A binder for the UspA domain-containing protein from Jeongeupia faced a mixed chemical problem. The site lay across helices and strands, where nonpolar side chains sat among charged ones, so covering the greasy surface risked taking water away from polar groups that would then need new partners.

Target sequence: MTTILVPVDGSRQSMNAVEAALDFADYQPFDRLVLLNVQVPIVRGRSFMTDADVLAIYKAEADRAFEDACKTLEARGVRFEALAQPGPVAETIVRVAGEIGADHIYMGTRGYGAAISAMLGSVAGKVVGLSDLPVTLVN

Starting nanobody: QVQLQESGGGLVQAGGSLRLSCAASGNTFSSSFMGWYRQAPGKEREFVAAIFWDVLTAYADSVKGRFTISRDNAKNTVYLQMNSLKPEDTAVYYCASFNNRYWGQGTQVTVSS

In silico complex, binder last:
Amino acid sequence: MTTILVPVDGSRQSMNAVEAALDFADYQPFDRLVLLNVQVPIVRGRSFMTDADVLAIYKAEADRAFEDACKTLEARGVRFEALAQPGPVAETIVRVAGEIGADHIYMGTRGYGAAISAMLGSVAGKVVGLSDLPVTLVN
Amino acid sequence: QVQLQESGGGLVQAGGSLRLSCAASGNTFSSSFMGWYRQAPGKEREFVAAIFWDVLTAYADSVKGRFTISRDNAKNTVYLQMNSLKPEDTAVYYCASFNNRYWGQGTQVTVSS
Repeated sequence: MTTILVPVDGSRQSMNAVEAALDFADYQPFDRLVLLNVQVPIVRGRSFMTDADVLAIYKAEADRAFEDACKTLEARGVRFEALAQPGPVAETIVRVAGEIGADHIYMGTRGYGAAISAMLGSVAGKVVGLSDLPVTLVN
Repeated sequence: QVQLQESGGGLVQAGGSLRLSCAASGNTFSSSFMGWYRQAPGKEREFVAAIFWDVLTAYADSVKGRFTISRDNAKNTVYLQMNSLKPEDTAVYYCASFNNRYWGQGTQVTVSS
């Protein structure tokens, strides 16, 4: 059984990673695909929000982050699981990869807010440094 | 694939309590957003409660203070503790996961006056 983890944040690069995992499946088949969206905890303005307000924001942001990936996977008939978890982004990706027994991580080289001049976003760099798993970085 | 199975429904007198369970199977990983919905005969399915991981919960106004959602991530199980039940709470209760993409088969709760 081969499990792949594909972090998504709604960026084009994260969608490119989803597409790459699917295109590469002819050479590296997988049995289980898990999408992961990491939600950074809301701190600014939190004291003025109810728990229901915050949950609605996390759900809406996760829905947006998953939307294109879900459409693509459904259109191609690929079974998948999707997970949203709070926490620091790179550390959560590595922790979840371990918890689900992932064999490979496919992720974008950059996400939202990455400097244009950077070859590698801070999240991708941390994941490569922290992970014992193969990581495929996709532009 | 996530498969969800509800249990714990039944017949109870008004003012009584029930605890519903929703077990996820065929999945080695807990879903992040889990929720309970209900549908009374002839009505649309309505939101009851939701939990994000084990840190944040939300409730419909009609159940706030009477119902409590919780989860045990080690067991991949979500619970709905229903206290001070009213006849208006009579419905089929459904567990839902991941942006309402996965649903259980439902469990009947009947509250008699």

Residues are numbered sequentially along each chain, without an antibody numbering scheme. All structures were computed, and each effect came from comparing modelled interfaces, with nothing measured. Every candidate was built on, and compared with, the best design so far, called the template.

The first candidate changed R to L at position 101, in CDR3. The arginine lay against the target's C70 and formed a salt bridge with its E74. Leucine was predicted to bind worse. No reliable pose emerged, and the likely cost was the charge pair, which a hydrocarbon cannot make.

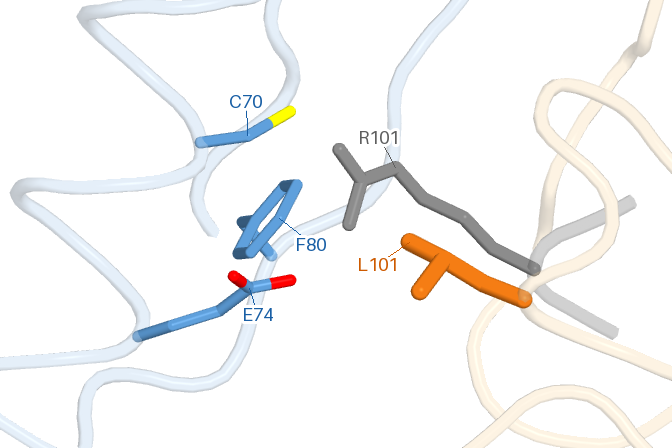
R to L at position 101, laid onto the template's pose near target C70, E74 and F80, with the old side chain gray, the new one orange and target residues blue. Dashes in these pictures mark polar contacts in a single prediction; a bond that most other predictions lack is treated as absent in the text.

Next came S to R at position 31, a CDR1 serine with no consistent target contact. Predicted binding was about the same, and the template stayed. The arginine sat near the target's R32, a like charge, and binder F33 lost contact with target A84, though neither seemed to matter much.

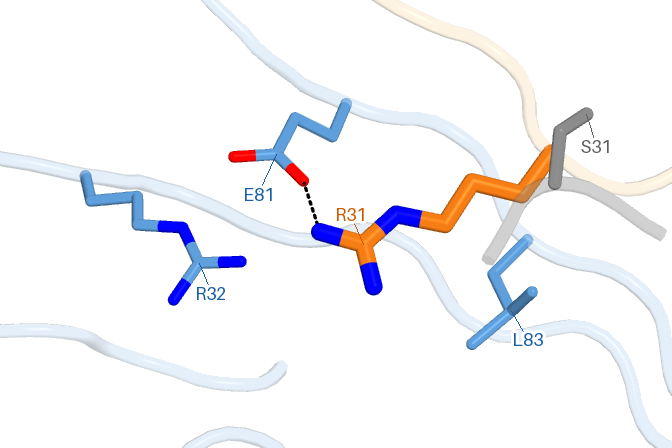
S to R at position 31, with target R32, E81 and L83.

One candidate combined S to R at position 32 with F to I at position 98. The serine touched target A84 and hydrogen-bonded to its backbone, while the CDR3 phenylalanine rested on target F66, C70 and A82. The pair was predicted to bind worse and could not be placed with confidence. A charge on nonpolar surface or the loss of a ring could have been responsible, but the two were not separated.

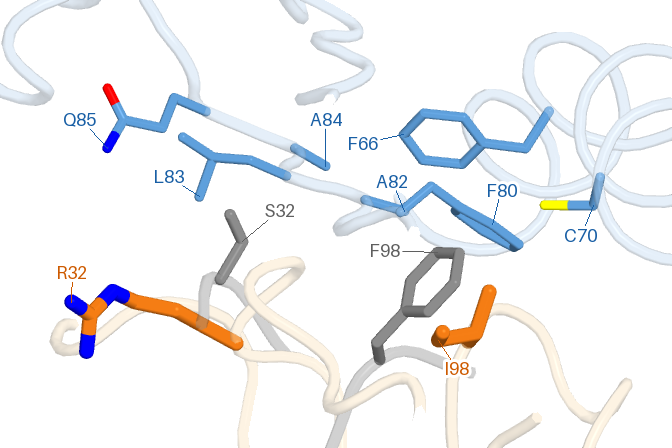
S to R at position 32 and F to I at position 98, with target F66, C70, A82 and A84.

F to H at position 33 replaced a CDR1 ring that met target Y58, K59 and A84. The prediction was for worse binding, with an uncertain pose. Histidine is smaller and more polar, and probably suited these largely nonpolar contacts less well.

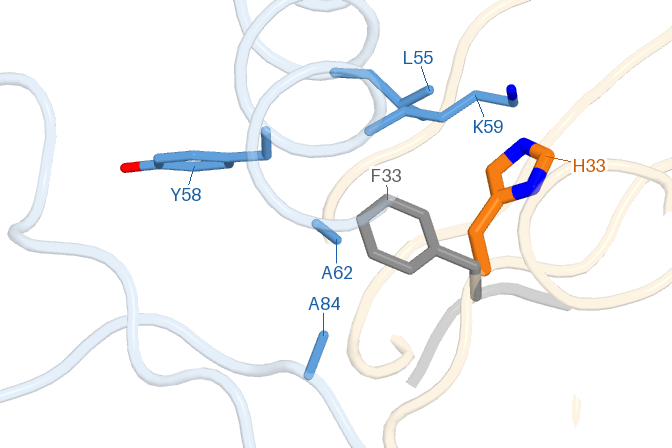
F to H at position 33, with target Y58, K59 and A84.

R to I at position 101 returned to the arginine that touched target C70 and paired with E74. Isoleucine was predicted to bind worse and gave no dependable pose. Two hydrocarbon shapes had now fared alike, suggesting that the positive charge mattered.

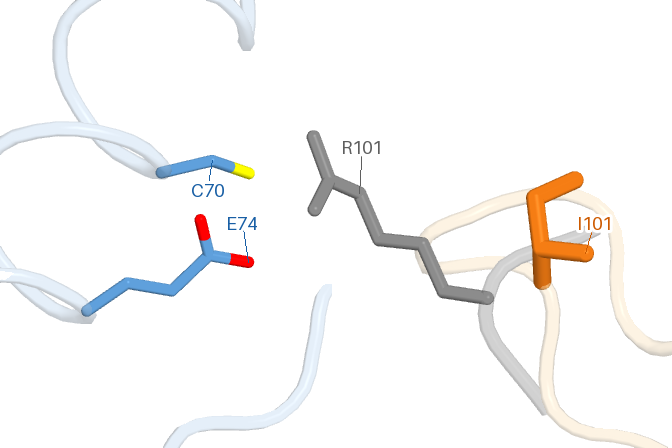
R to I at position 101, laid onto the template's pose near target C70 and E74.

F to W at position 98 enlarged the ring lying on target F66, C70 and A82. Predicted binding hardly moved, and the change was not kept. Tryptophan reached the same residues while binder R101 lost touch with C70, so the patch apparently tolerated extra bulk without rewarding it.

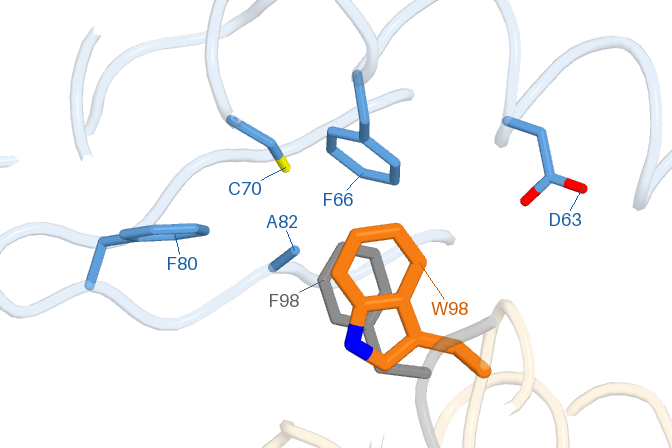
F to W at position 98, with target F66, C70 and A82.

N to M at position 99 replaced a CDR3 asparagine that touched target D63 and hydrogen-bonded to it. This candidate was predicted to bind better and became the template. Methionine kept the contact but gave up the bond. An exposed hydrogen bond competes with water and can be worth little, so a flexible nonpolar chain may have covered this helix more profitably.

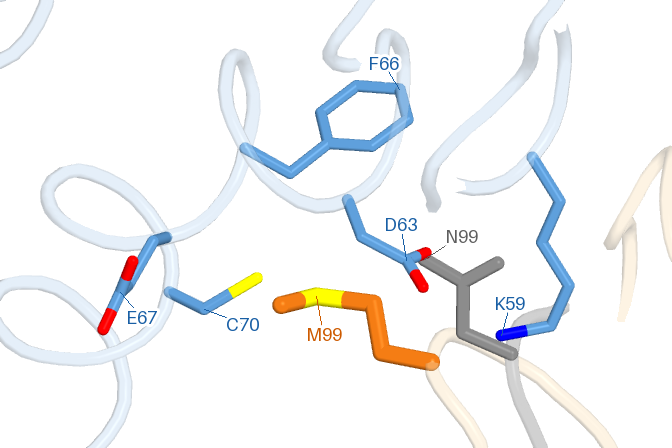
N to M at position 99, with target D63, F66 and E67.

S to W at position 30 altered a CDR1 serine then resting against target E81. It was predicted to bind about as well as the template, which remained. The tryptophan only grazed target L83, and presumably buried too little surface to help.

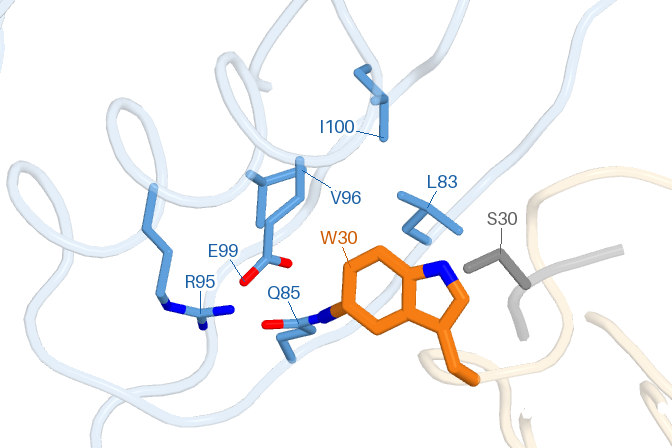
S to W at position 30 near target L83 and Q85, with the old binder laid onto the new pose.

Y to K at position 102 involved a CDR3 tyrosine that, in this template, just brushed target E74. Lysine was predicted to bind far worse, and no trustworthy pose was found. So faint a contact did not explain the loss. The tyrosine had bonded to the backbone of target F80 in the starting design, and may also have supported its own loop.

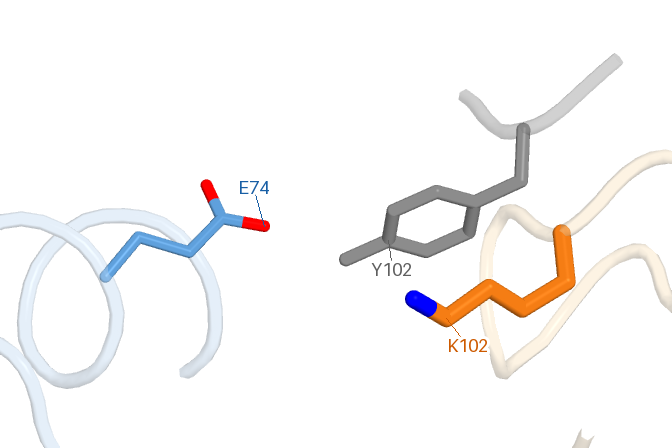
Y to K at position 102, with target E74.

Another candidate joined I to Y at position 51 with A to Y at position 58, both in CDR2. The isoleucine had skimmed target L55, and the alanine sat on target A52. Together they were predicted to bind worse. The binder's Y51 found no stable partner, while its Y58 lay across target D51, V54, L55 and Y58. Binder F47 gained contacts, but F33, F52 and L56 each lost some. The added bulk may have disturbed the fit, though neither tyrosine could be blamed alone.

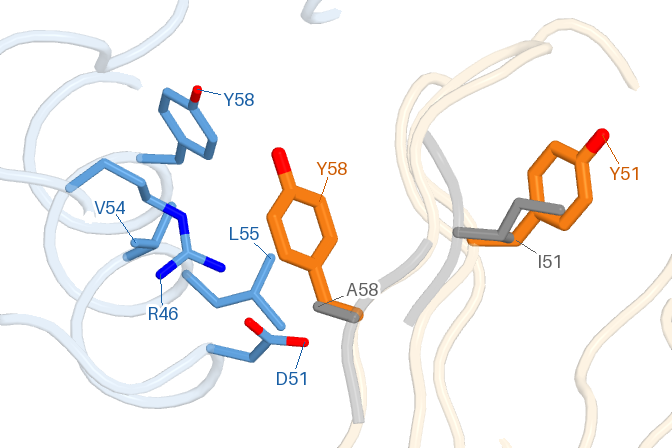
I to Y at position 51 and A to Y at position 58 near target D51, V54, L55 and Y58, with the old binder laid onto the new pose.

S to F at position 32 replaced the serine that touched target A84 and bonded to its backbone. Better binding was predicted, and the change was carried forward. The ring contacted target A62, F66, A82, L83 and A84, probably filling a nonpolar hollow between helix and strand. CDR2 adjusted too: binder F52 left target A84, Q85 and P86 and picked up K59, while binder W53 gained target Q39 and Y58.

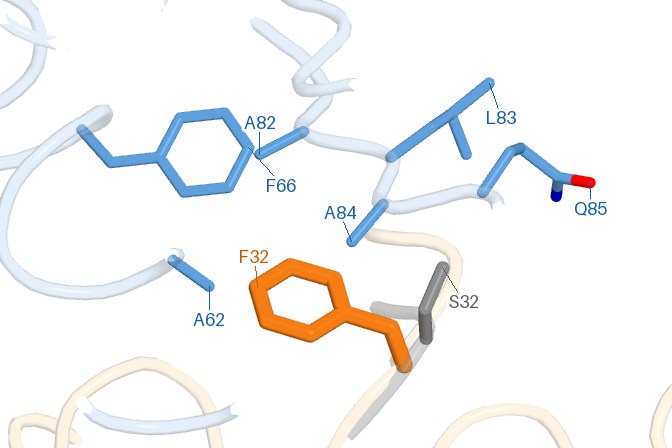
S to F at position 32, with target A62, F66, A82, L83 and A84.

F to M at position 52 then altered the ring lying on target L55, Y58 and K59. The methionine candidate was predicted to bind better and took over as the template. It kept the same partners, while binder F33 gained target L55 and binder Q1 reached target R79. A flexible chain may have left its neighbours more room to settle.

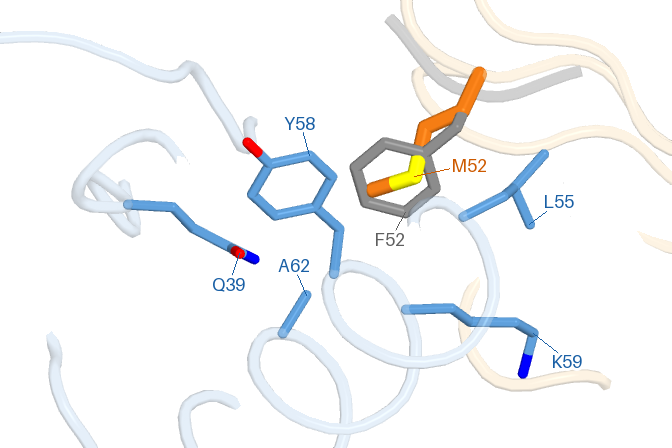
F to M at position 52, with target L55, Y58 and K59.

F to S at position 29 arrived together with T to R at position 57. The CDR1 phenylalanine now lay against target E81, and the CDR2 threonine lightly touched target D51, A52 and L55. The combination was predicted to bind better, and both changes were kept. The serine hydrogen-bonded to E81, binder N27 also met that glutamate, and binder S30 formed a backbone-to-backbone bond with target A82. The arginine's contacts stayed as faint as the threonine's. A closer polar fit along the strand was a plausible reason, but neither change was tested alone.

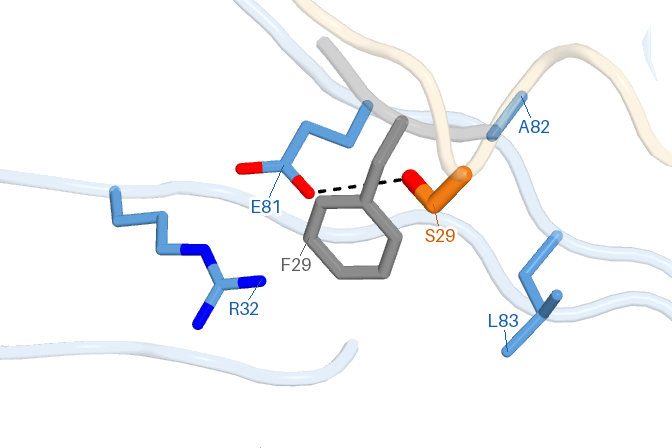
F to S at position 29, with target E81, A82 and L83.

F to L at position 32 exchanged the ring, now on target F66, A82, L83 and A84, for a branched chain. Leucine was predicted to bind far worse. It lost A82, and the binder also lost the Q1 contact with target F80 and the bonds from N27 and S30 to the target backbone. The ring seemed to have helped hold CDR1 against the strand.

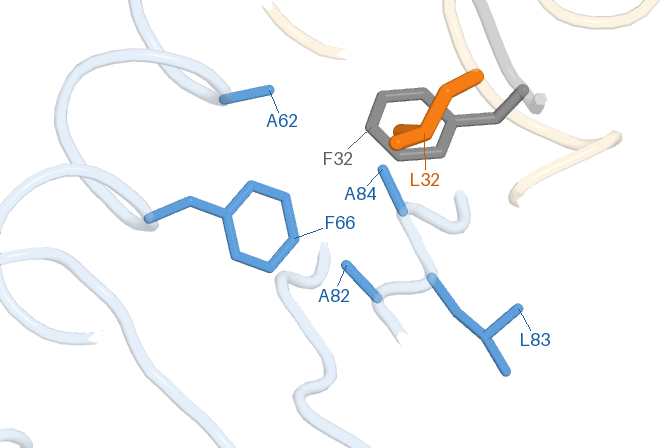
F to L at position 32, with target F66, A82, L83 and A84.

F to M at position 32 put a flexible chain in place of that same ring on target F66, A82, L83 and A84. This candidate was predicted to bind worse. Methionine retained only A82 and L83, and the hydrogen bonds from binder S29 and S30 disappeared. Nonpolar character alone was apparently insufficient, although the contacts did not explain why leucine had cost more.

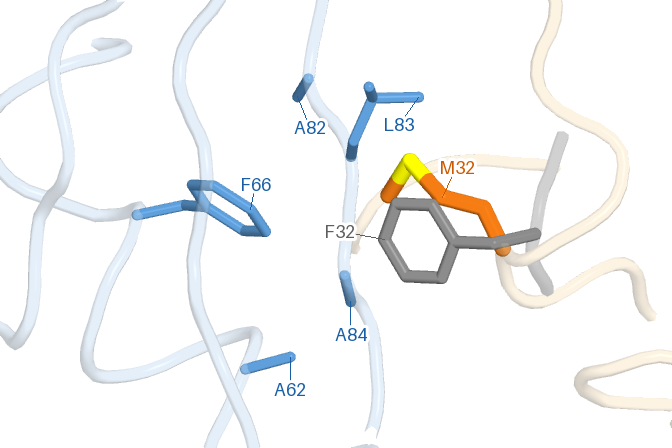
F to M at position 32, with target F66, A82, L83 and A84.

S to G at position 30 removed the side chain of a serine that bonded to the backbone of target A82 through both its hydroxyl and its own backbone. Predicted binding was essentially unchanged, so serine stayed. Glycine preserved the backbone pairing, and binder S29 switched its bond from target E81 to the A82 backbone, perhaps compensating for the missing hydroxyl.

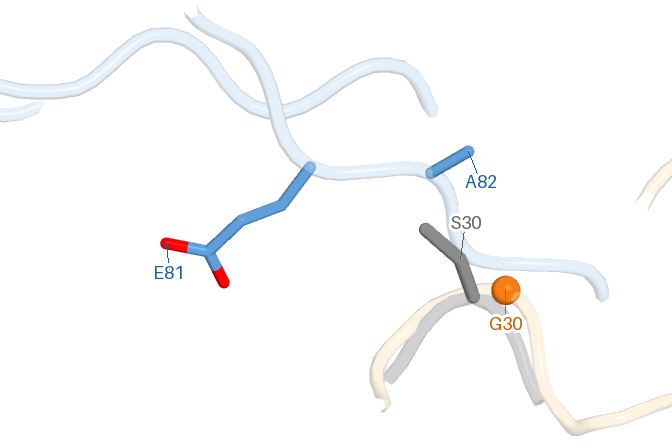
S to G at position 30, with target E81 and A82.

The best design overall carried S29, F32, M52, R57 and M99. It was predicted to bind far better than the starting nanobody, with a confidently modelled interface.

Final nanobody: QVQLQESGGGLVQAGGSLRLSCAASGNTSSSFFMGWYRQAPGKEREFVAAIMWDVLRAYADSVKGRFTISRDNAKNTVYLQMNSLKPEDTAVYYCASFMNRYWGQGTQVTVSS

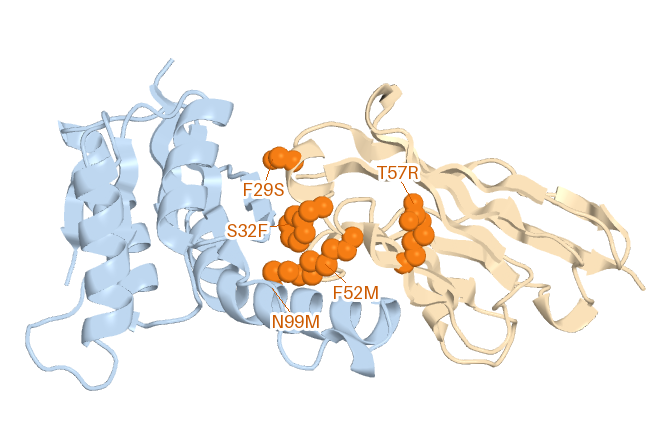
The whole final complex, with the target pale blue, the binder pale orange and side chains that differ from the start as orange spheres.

The predictions favored a nonpolar centre with polar contacts at its edges. Phenylalanine at binder position 32 and an aromatic ring at 98 covered the surface around target F66 and A82. Binder F33, M52 and L56 gathered around target L55, with W53 reaching target Y58 and the strand at A84 to P86. Methionine was preferred to phenylalanine at 52 and to asparagine at 99. At the edges, the models favored arginine at 101 opposite target E74, tyrosine at 102, and small polar CDR1 residues bonding along target F80 to A82.

They disfavored leucine or methionine at binder position 32, histidine at 33, hydrocarbons at 101, lysine at 102, and tyrosines at 51 and 58 together. Extra bulk at 30, 31 or 98 brought no predicted gain.